# Shaping a nanobody against a SPOUT methyltransferase

The target is a SPOUT methyltransferase from Peptostreptococcaceae, or possibly one domain of it. The site spans helix, strand and loop segments, mixing charged side chains with aromatic ones.

Target sequence: MNITIYQKRINNELFKPLKTEYINRIKKYCNINIQNEIFSIQNKQYFIRISKKANTISSTDFADKISSILTSGYSNIVFLTGDIISSHDDFEISVTKLKTSYEMEIIMLLEQIYRAFKINNNEVYHK

Starting nanobody: DVQLQASGGGSVQAGGSLRLSCVASQNLSRFDEMGWYRQVPGSQRERVALIFKSITNYAGSVEGRFTISRDNAKNSIYLQMNNLKPEDSAVYYCRALRGQSYWGQGTQVTVSS

Backbone model:
Amino acid sequence: MNITIYQKRINNELFKPLKTEYINRIKKYCNINIQNEIFSIQNKQYFIRISKKANTISSTDFADKISSILTSGYSNIVFLTGDIISSHDDFEISVTKLKTSYEMEIIMLLEQIYRAFKINNNEVYHK
Amino acid sequence: DVQLQASGGGSVQAGGSLRLSCVASQNLSRFDEMGWYRQVPGSQRERVALIFKSITNYAGSVEGRFTISRDNAKNSIYLQMNNLKPEDSAVYYCRALRGQSYWGQGTQVTVSS
Repeated sequence: MNITIYQKRINNELFKPLKTEYINRIKKYCNINIQNEIFSIQNKQYFIRISKKANTISSTDFADKISSILTSGYSNIVFLTGDIISSHDDFEISVTKLKTSYEMEIIMLLEQIYRAFKINNNEVYHK
Repeated sequence: DVQLQASGGGSVQAGGSLRLSCVASQNLSRFDEMGWYRQVPGSQRERVALIFKSITNYAGSVEGRFTISRDNAKNSIYLQMNNLKPEDSAVYYCRALRGQSYWGQGTQVTVSS
């Protein structure tokens, strides 16, 4: 199971340690990588667009969505962020309706991915 | 076994409206996702609209003109298609997702100018 996040380049070093922390937490559950350019599309990818115009999603519904994709035979979940162009999107959500920096949006996405895996594995997270 | 029955296609002039219906043989609560796809000969099926929980998504080309909805009591989803354009002409398929995709029979929509 692979997760790929396509993001714009970020030059703000203040976010790097936090991104690394969440990536390391997610690695307990799946392979995860962050890339700046879309390569040729491979087997069984499910594309999720992150945008401010889409509906927001609850953490439990996001976890259910991740589980649904996994049980439907997809081997990769691909998150498209910022202005990254793709030939198609399978699903589209907003992390928050609030205006945030792009870097904060990426951190929020990573935290929600981690939370989704905790939920789907029936692991308790602190209230 | 899951069966989906799509209906409501037909011919309409540009600017017109059609409403597609898809009836499932099981309660809609058993599916993770339901939606409408369309296919023009020689092309891949493309997503038109979908429902997942309270979230609806639309292809950019139909946003603002098409509305997907569900009626759990009738085990049905619908696609209201307004302001139809010739490029909307296609075979429309309903799909339900649970462990695998289940597809209805296609229903032809033809939009003439």

All structures and outcomes here are computed, and none has been confirmed by experiment. Residues are numbered sequentially along each chain, without an antibody numbering scheme. Each step makes one or more swaps in the working design, the best binder so far.

## CDR2 and its neighbours

Is I55V with N57L, both in CDR2, an upgrade?

Prediction: No, a downgrade. The shorter V55 still rests against target I57 and F91 but no longer reaches target N55. L57 stays against target F91 and E92 but cannot make asparagine's hydrogen bond to the E92 backbone. Binder K53 also loses its salt bridge to target D61. Either swap could be responsible.

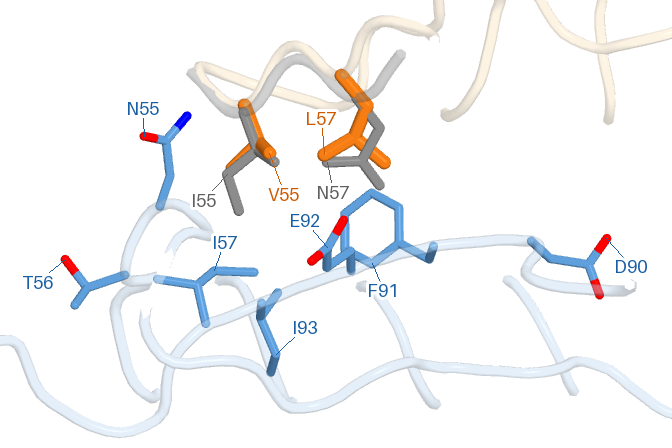
I55V and N57L near target N55, I57, F91 and E92, with old side chains gray, new ones orange and target residues blue. Throughout, dashed lines are the polar contacts of just the one model drawn; the text goes by what most predictions agree on, which may be fewer bonds.

Does F52Q undermine what the working design already does well?

Prediction: Yes, severely. In CDR2, F52 lies against target D61, D64, K65 and F91, and with glutamine the binder cannot be placed reliably. The ring probably supplies a broad nonpolar face between helix and strand that a flexible amide lacks.

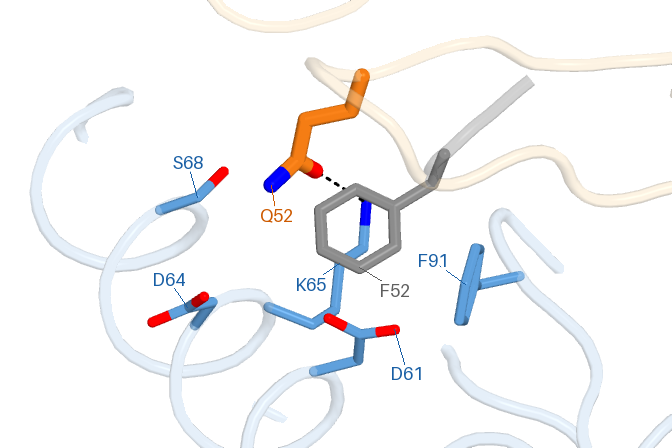
F52Q beside target D61, D64, K65, S68 and F91.

In your view, does E33I with L50W make the binder stick better?

Prediction: No, modelled binding is far worse. E33, in CDR1, hydrogen-bonds to target Y46 and pairs with target K65, while L50, in CDR2, touches target F91. The variant has no dependable binding geometry. Lost polar partners or crowding by tryptophan could each explain that.

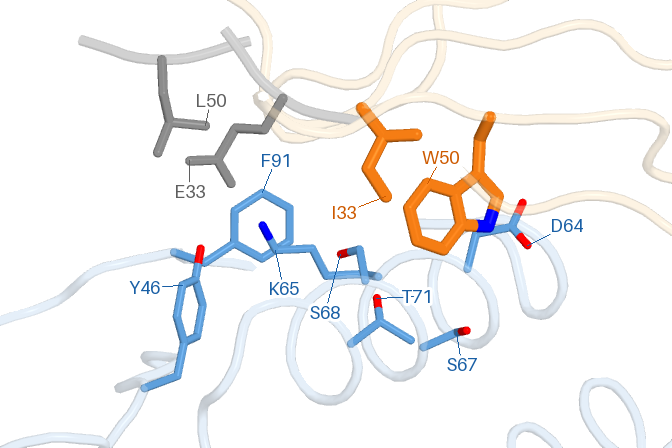
E33I and L50W near target Y46, K65 and F91.

Is N57M on its own an upgrade?

Prediction: No, it is a downgrade. Methionine adds target D90 to its contacts with F91 and E92 but gives up the hydrogen bond to the E92 backbone, and binder I55 slips off target N55. That bond appears to be worth more than extra packing.

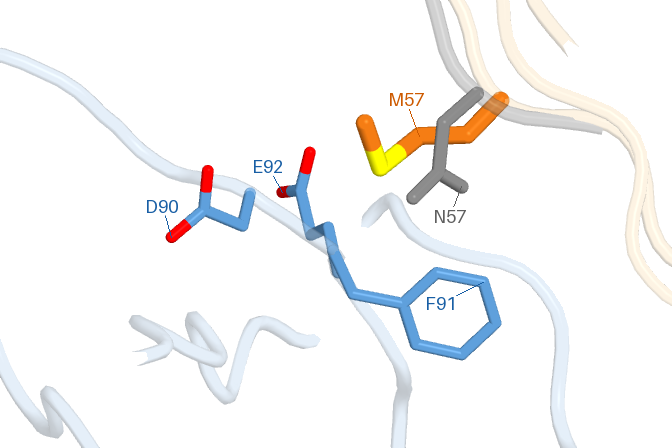
N57M alongside target D90, F91 and E92.

Does F52D undercut the working design's strengths?

Prediction: Yes, badly. Aspartate trades the ring's packing for a salt bridge to target K65, and the binder shifts. New contacts form elsewhere, but binder K53 loses its packing against target D61 and D64 and its salt bridge to D61. Those two acids may repel the new carboxylate.

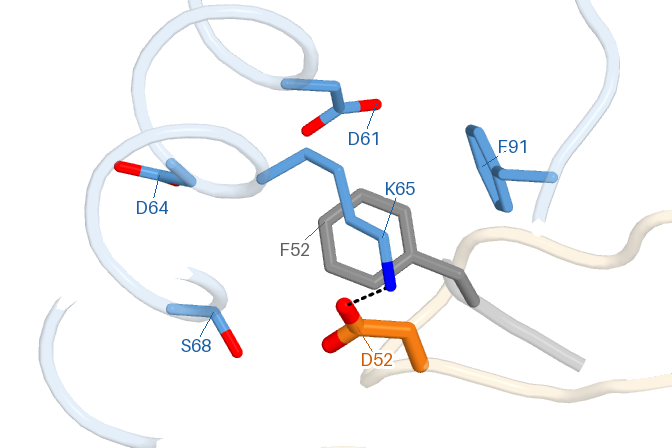
F52D among target D61, D64, K65 and F91.

Would you expect T56L to tighten the binder's hold?

Prediction: No, computed binding stays roughly where it was. This CDR2 position bonds to target N55 through its backbone, which leucine does too. Binder R47 gains a salt bridge to target D89, while binder I55 loses its packing with target N55 and F91. The swap is not kept.

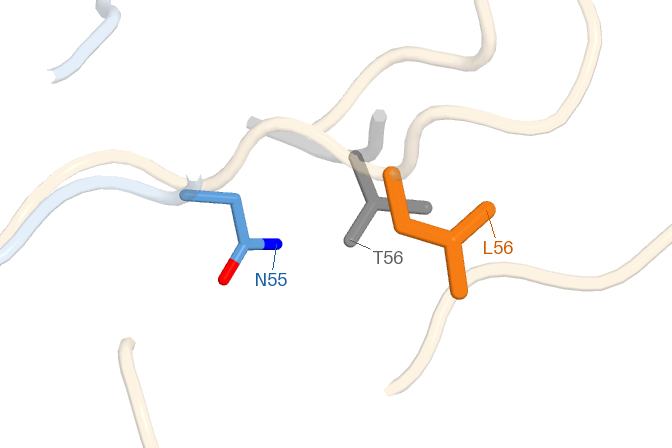
T56L next to target N55.

Is K53E together with N57D an upgrade?

Prediction: No, a large downgrade. K53 normally forms salt bridges with target D61 and D64, and N57 bonds to the backbone of target E92. With both made acidic, no reliable arrangement emerges. Charge repulsion is a likely cause, though the two swaps cannot be judged separately.

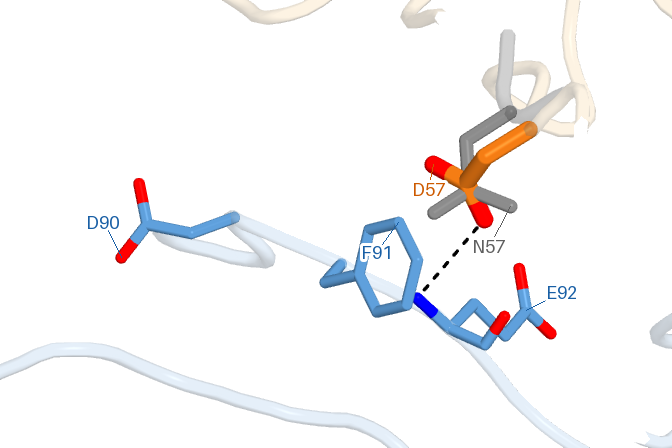
N57D near target D90, F91 and E92.

Does F52H with N57D undermine the existing interface?

Prediction: Yes, greatly. The binder's placement becomes uncertain. Histidine offers target K65 and F91 a smaller, more polar ring than phenylalanine, and aspartate puts a negative charge near target D90 and E92. Either could contribute.

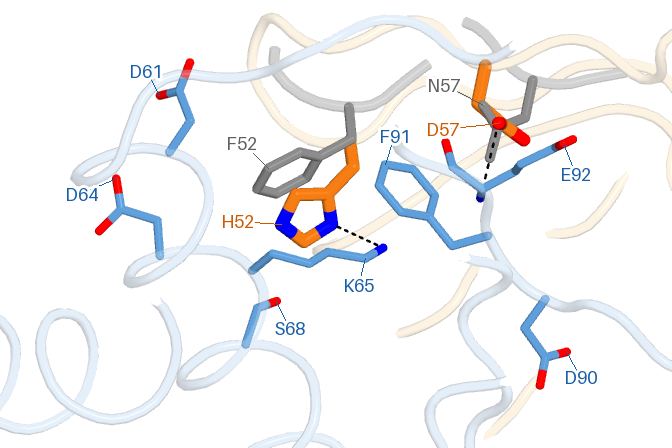
F52H and N57D with target D61, D64, K65, D90, F91 and E92.

What is your view of T56K: does the binder stick better?

Prediction: No, expected binding is about the same. The backbone hydrogen bond to target N55 dwindles to a glancing contact, and binder I55 also leaves that residue. These contacts seem to matter little. The starting sequence remains the working design.

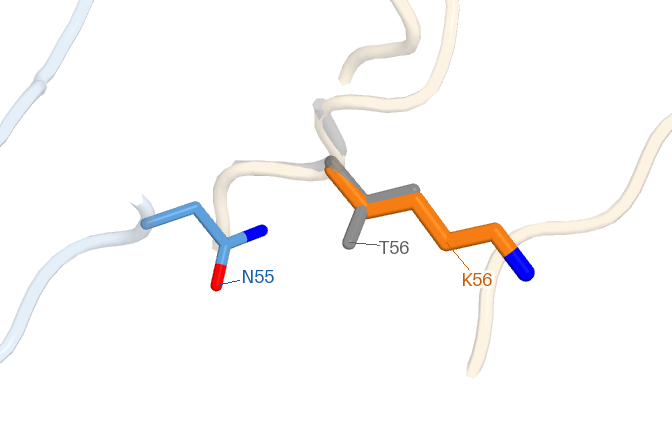
T56K beside target N55.

Is F52E an upgrade?

Prediction: No, a steep downgrade. Glutamate replaces the ring that met target D61, D64, K65 and F91, and no trustworthy complex results. As with aspartate, lost nonpolar surface and an acid placed among acids are plausible reasons.

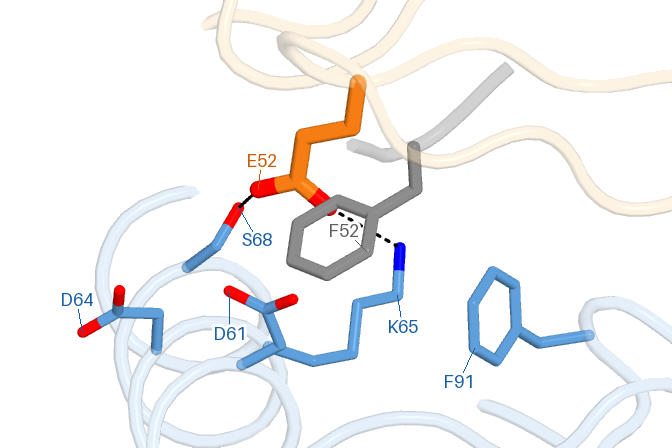
F52E facing target D61, D64, K65 and F91.

## CDR2 and CDR3 together

Do N57Y and R95M undermine what already works?

Prediction: Yes, by a wide margin. Y57 still lies against target F91 and E92 and bonds to target D89, but the E92 backbone bond is gone, as is binder I55's contact with target N55. In CDR3, R95 only grazes target Y74, and M95 makes no lasting contact. The result fits a preference for asparagine at 57, although removing arginine's charge may also count.

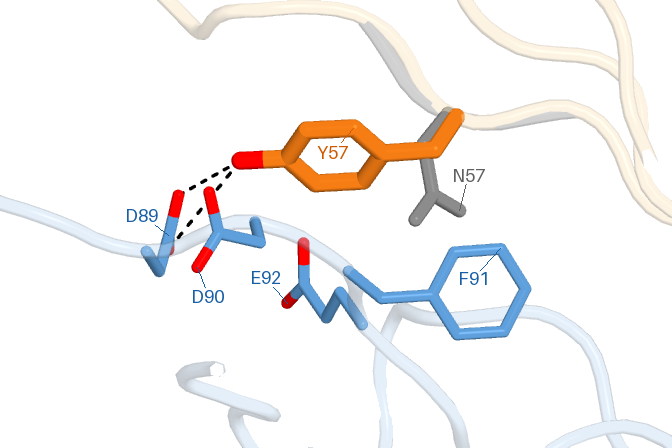
N57Y near target D89, D90, F91 and E92.

Would you say T56I with S101D makes the binder stick better?

Prediction: Yes, modelled binding improves. In CDR3, S101 has no steady partner, whereas D101 forms a salt bridge with target K44 and both hydrogen-bonds to and leans on target Y74. I56 loses the backbone bond to target N55. In the binder's framework, Y37 gains a hydrogen bond to target D90 and R47 a salt bridge to target D89. The new contacts are suggestive, but neither swap is tested alone. Both enter the working design.

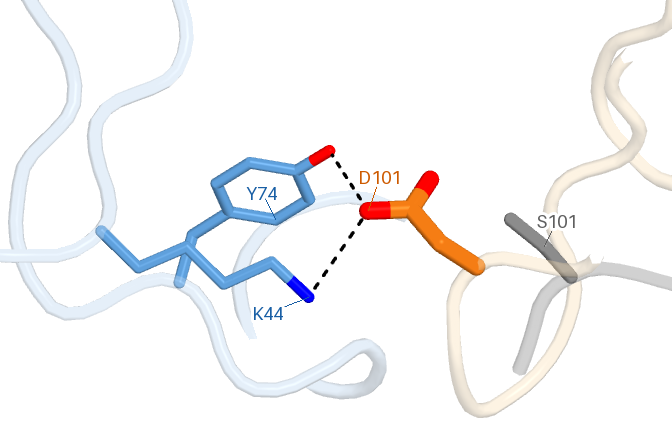
S101D with target K44 and Y74.

## CDR3 and the end of the target helix

Is Q100G an upgrade?

Prediction: Yes, an upgrade. Q100 merely brushes target S72, while G100 hydrogen-bonds to it through the backbone. Glycine's small size and flexibility may let the loop settle closer. Binder L97 gains contact with target Y46, although binder D32 leaves target S68 and the R47 salt bridge to target D89 goes. G100 is carried forward.

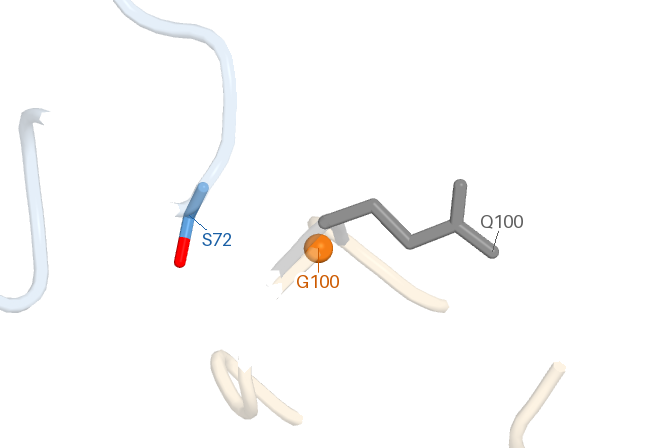
Q100G beside target S72.

Does D101Q undermine the working design?

Prediction: No, it keeps pace. Glutamine loses the salt bridge to target K44, retains the hydrogen bond and packing with target Y74, and adds a bond to the target S72 backbone. Other contacts come and go. The charge therefore seems dispensable when a polar side chain still engages Y74. The working design keeps D101.

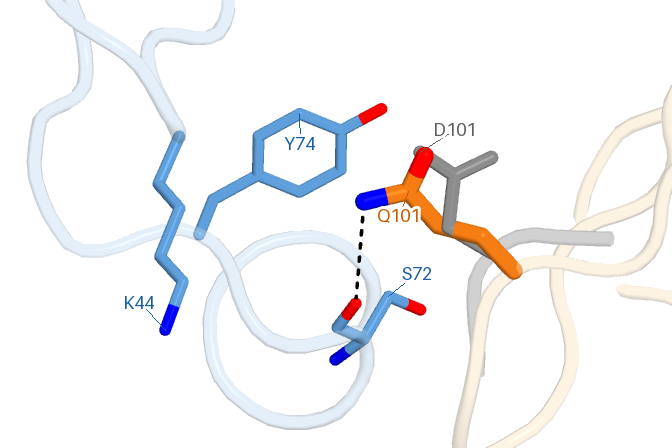
D101Q among target K44, S72 and Y74.

In your judgment, does L97F strengthen the grip on the target?

Prediction: No, computed binding is much worse. Leucine sits against target Y46 and S72. Phenylalanine leaves Y46 and spreads over target S68, I69, S72 and Y74. Meanwhile, binder E33 loses its packing with target Y46, binder Y37 its bond to target D90, and binder R47 its salt bridge to target E92. The larger ring may push the wider interface out of alignment.

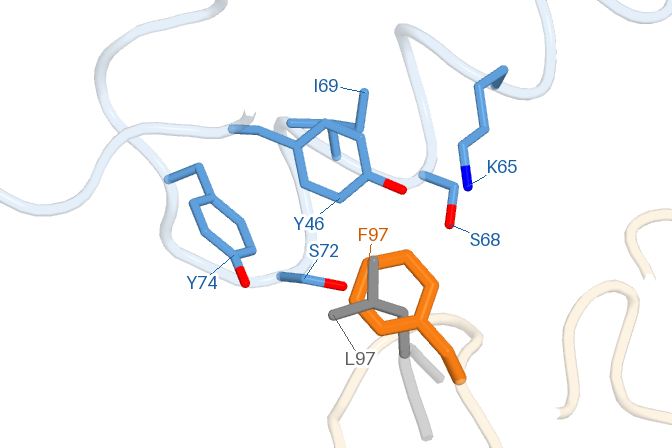
L97F near target Y46, S68, I69, S72 and Y74.

## Across the target's strand and helix

Is L50Q with G100L an upgrade?

Prediction: No, a major downgrade. Q50 still touches target F91 and adds a bond to the target D90 backbone, but L100 loses glycine's bond to target S72. Despite gains elsewhere, binder Y37 loses its bond to target D90 and binder D101 its packing with target Y74. Polarity at 50, bulk at 100, or both may be responsible.

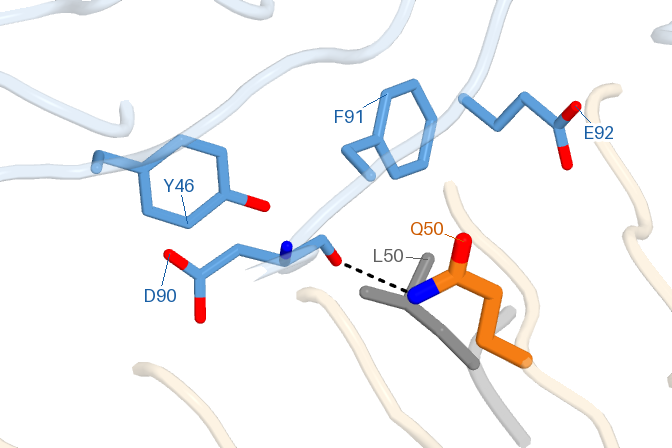
L50Q near target Y46, D90, F91 and E92.

Does F52W undermine what the working design does well?

Prediction: No, it builds on it. F52 now touches target D64, K65 and F91, and tryptophan keeps these while also reaching target D61. Binder R47 gains packing with target D89, and binder K53 loses packing with target D64. The indole probably extends the nonpolar face that the polar replacements lacked. The swap is kept.

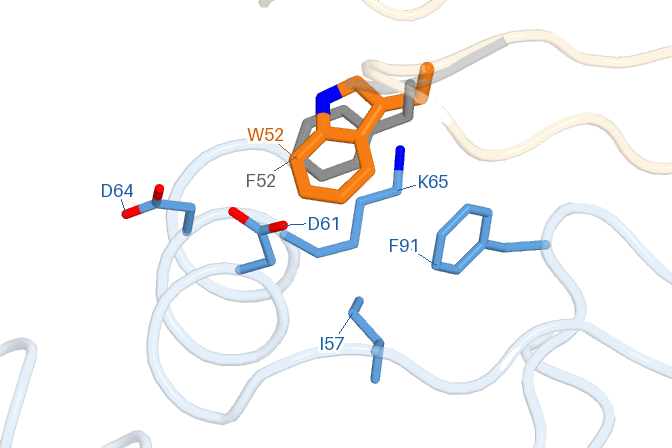
F52W among target I57, D61, D64, K65 and F91.

## The whole interface

The best design carries F52W, T56I, Q100G and S101D. It is predicted to be far better than the start, with a confidently modelled interface.

Final nanobody: DVQLQASGGGSVQAGGSLRLSCVASQNLSRFDEMGWYRQVPGSQRERVALIWKSIINYAGSVEGRFTISRDNAKNSIYLQMNNLKPEDSAVYYCRALRGGDYWGQGTQVTVSS

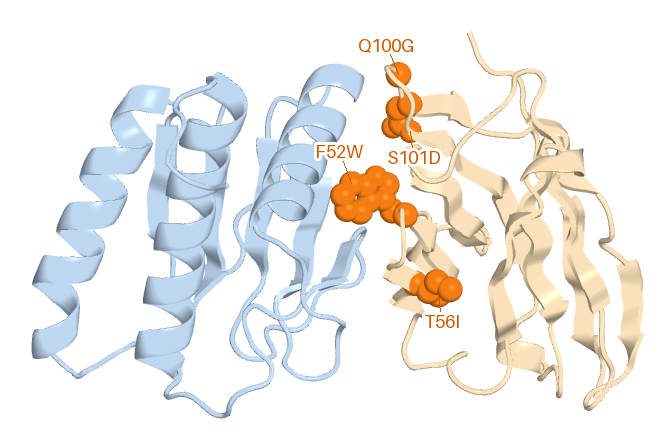
The final complex, with the target pale blue, the binder pale orange and side chains that differ from the start as orange spheres.

In CDR2, the predictions favor a large aromatic at binder position 52, with tryptophan the best tried, spanning target D61, D64, K65 and F91. They also favor asparagine at 57, bonded to the target E92 backbone, while position 56 tolerates varied side chains. Binder E33, L50 and K53 complement target K65, F91 and the D61/D64 pair respectively and look worth keeping, though each is changed only alongside another swap.

In CDR3, they favor leucine at 97 against target Y46 and S72, glycine at 100 for a backbone bond to S72, and aspartate or glutamine at 101 to engage target Y74. Binder Y37, R47 and R95 add polar contacts with the target's acidic stretch around D90.

The predictions argue against smaller polar or acidic residues at 52, new negative charges facing the target's acids, phenylalanine's bulk at 97, and trading the hydrogen bond at 57 for more packing.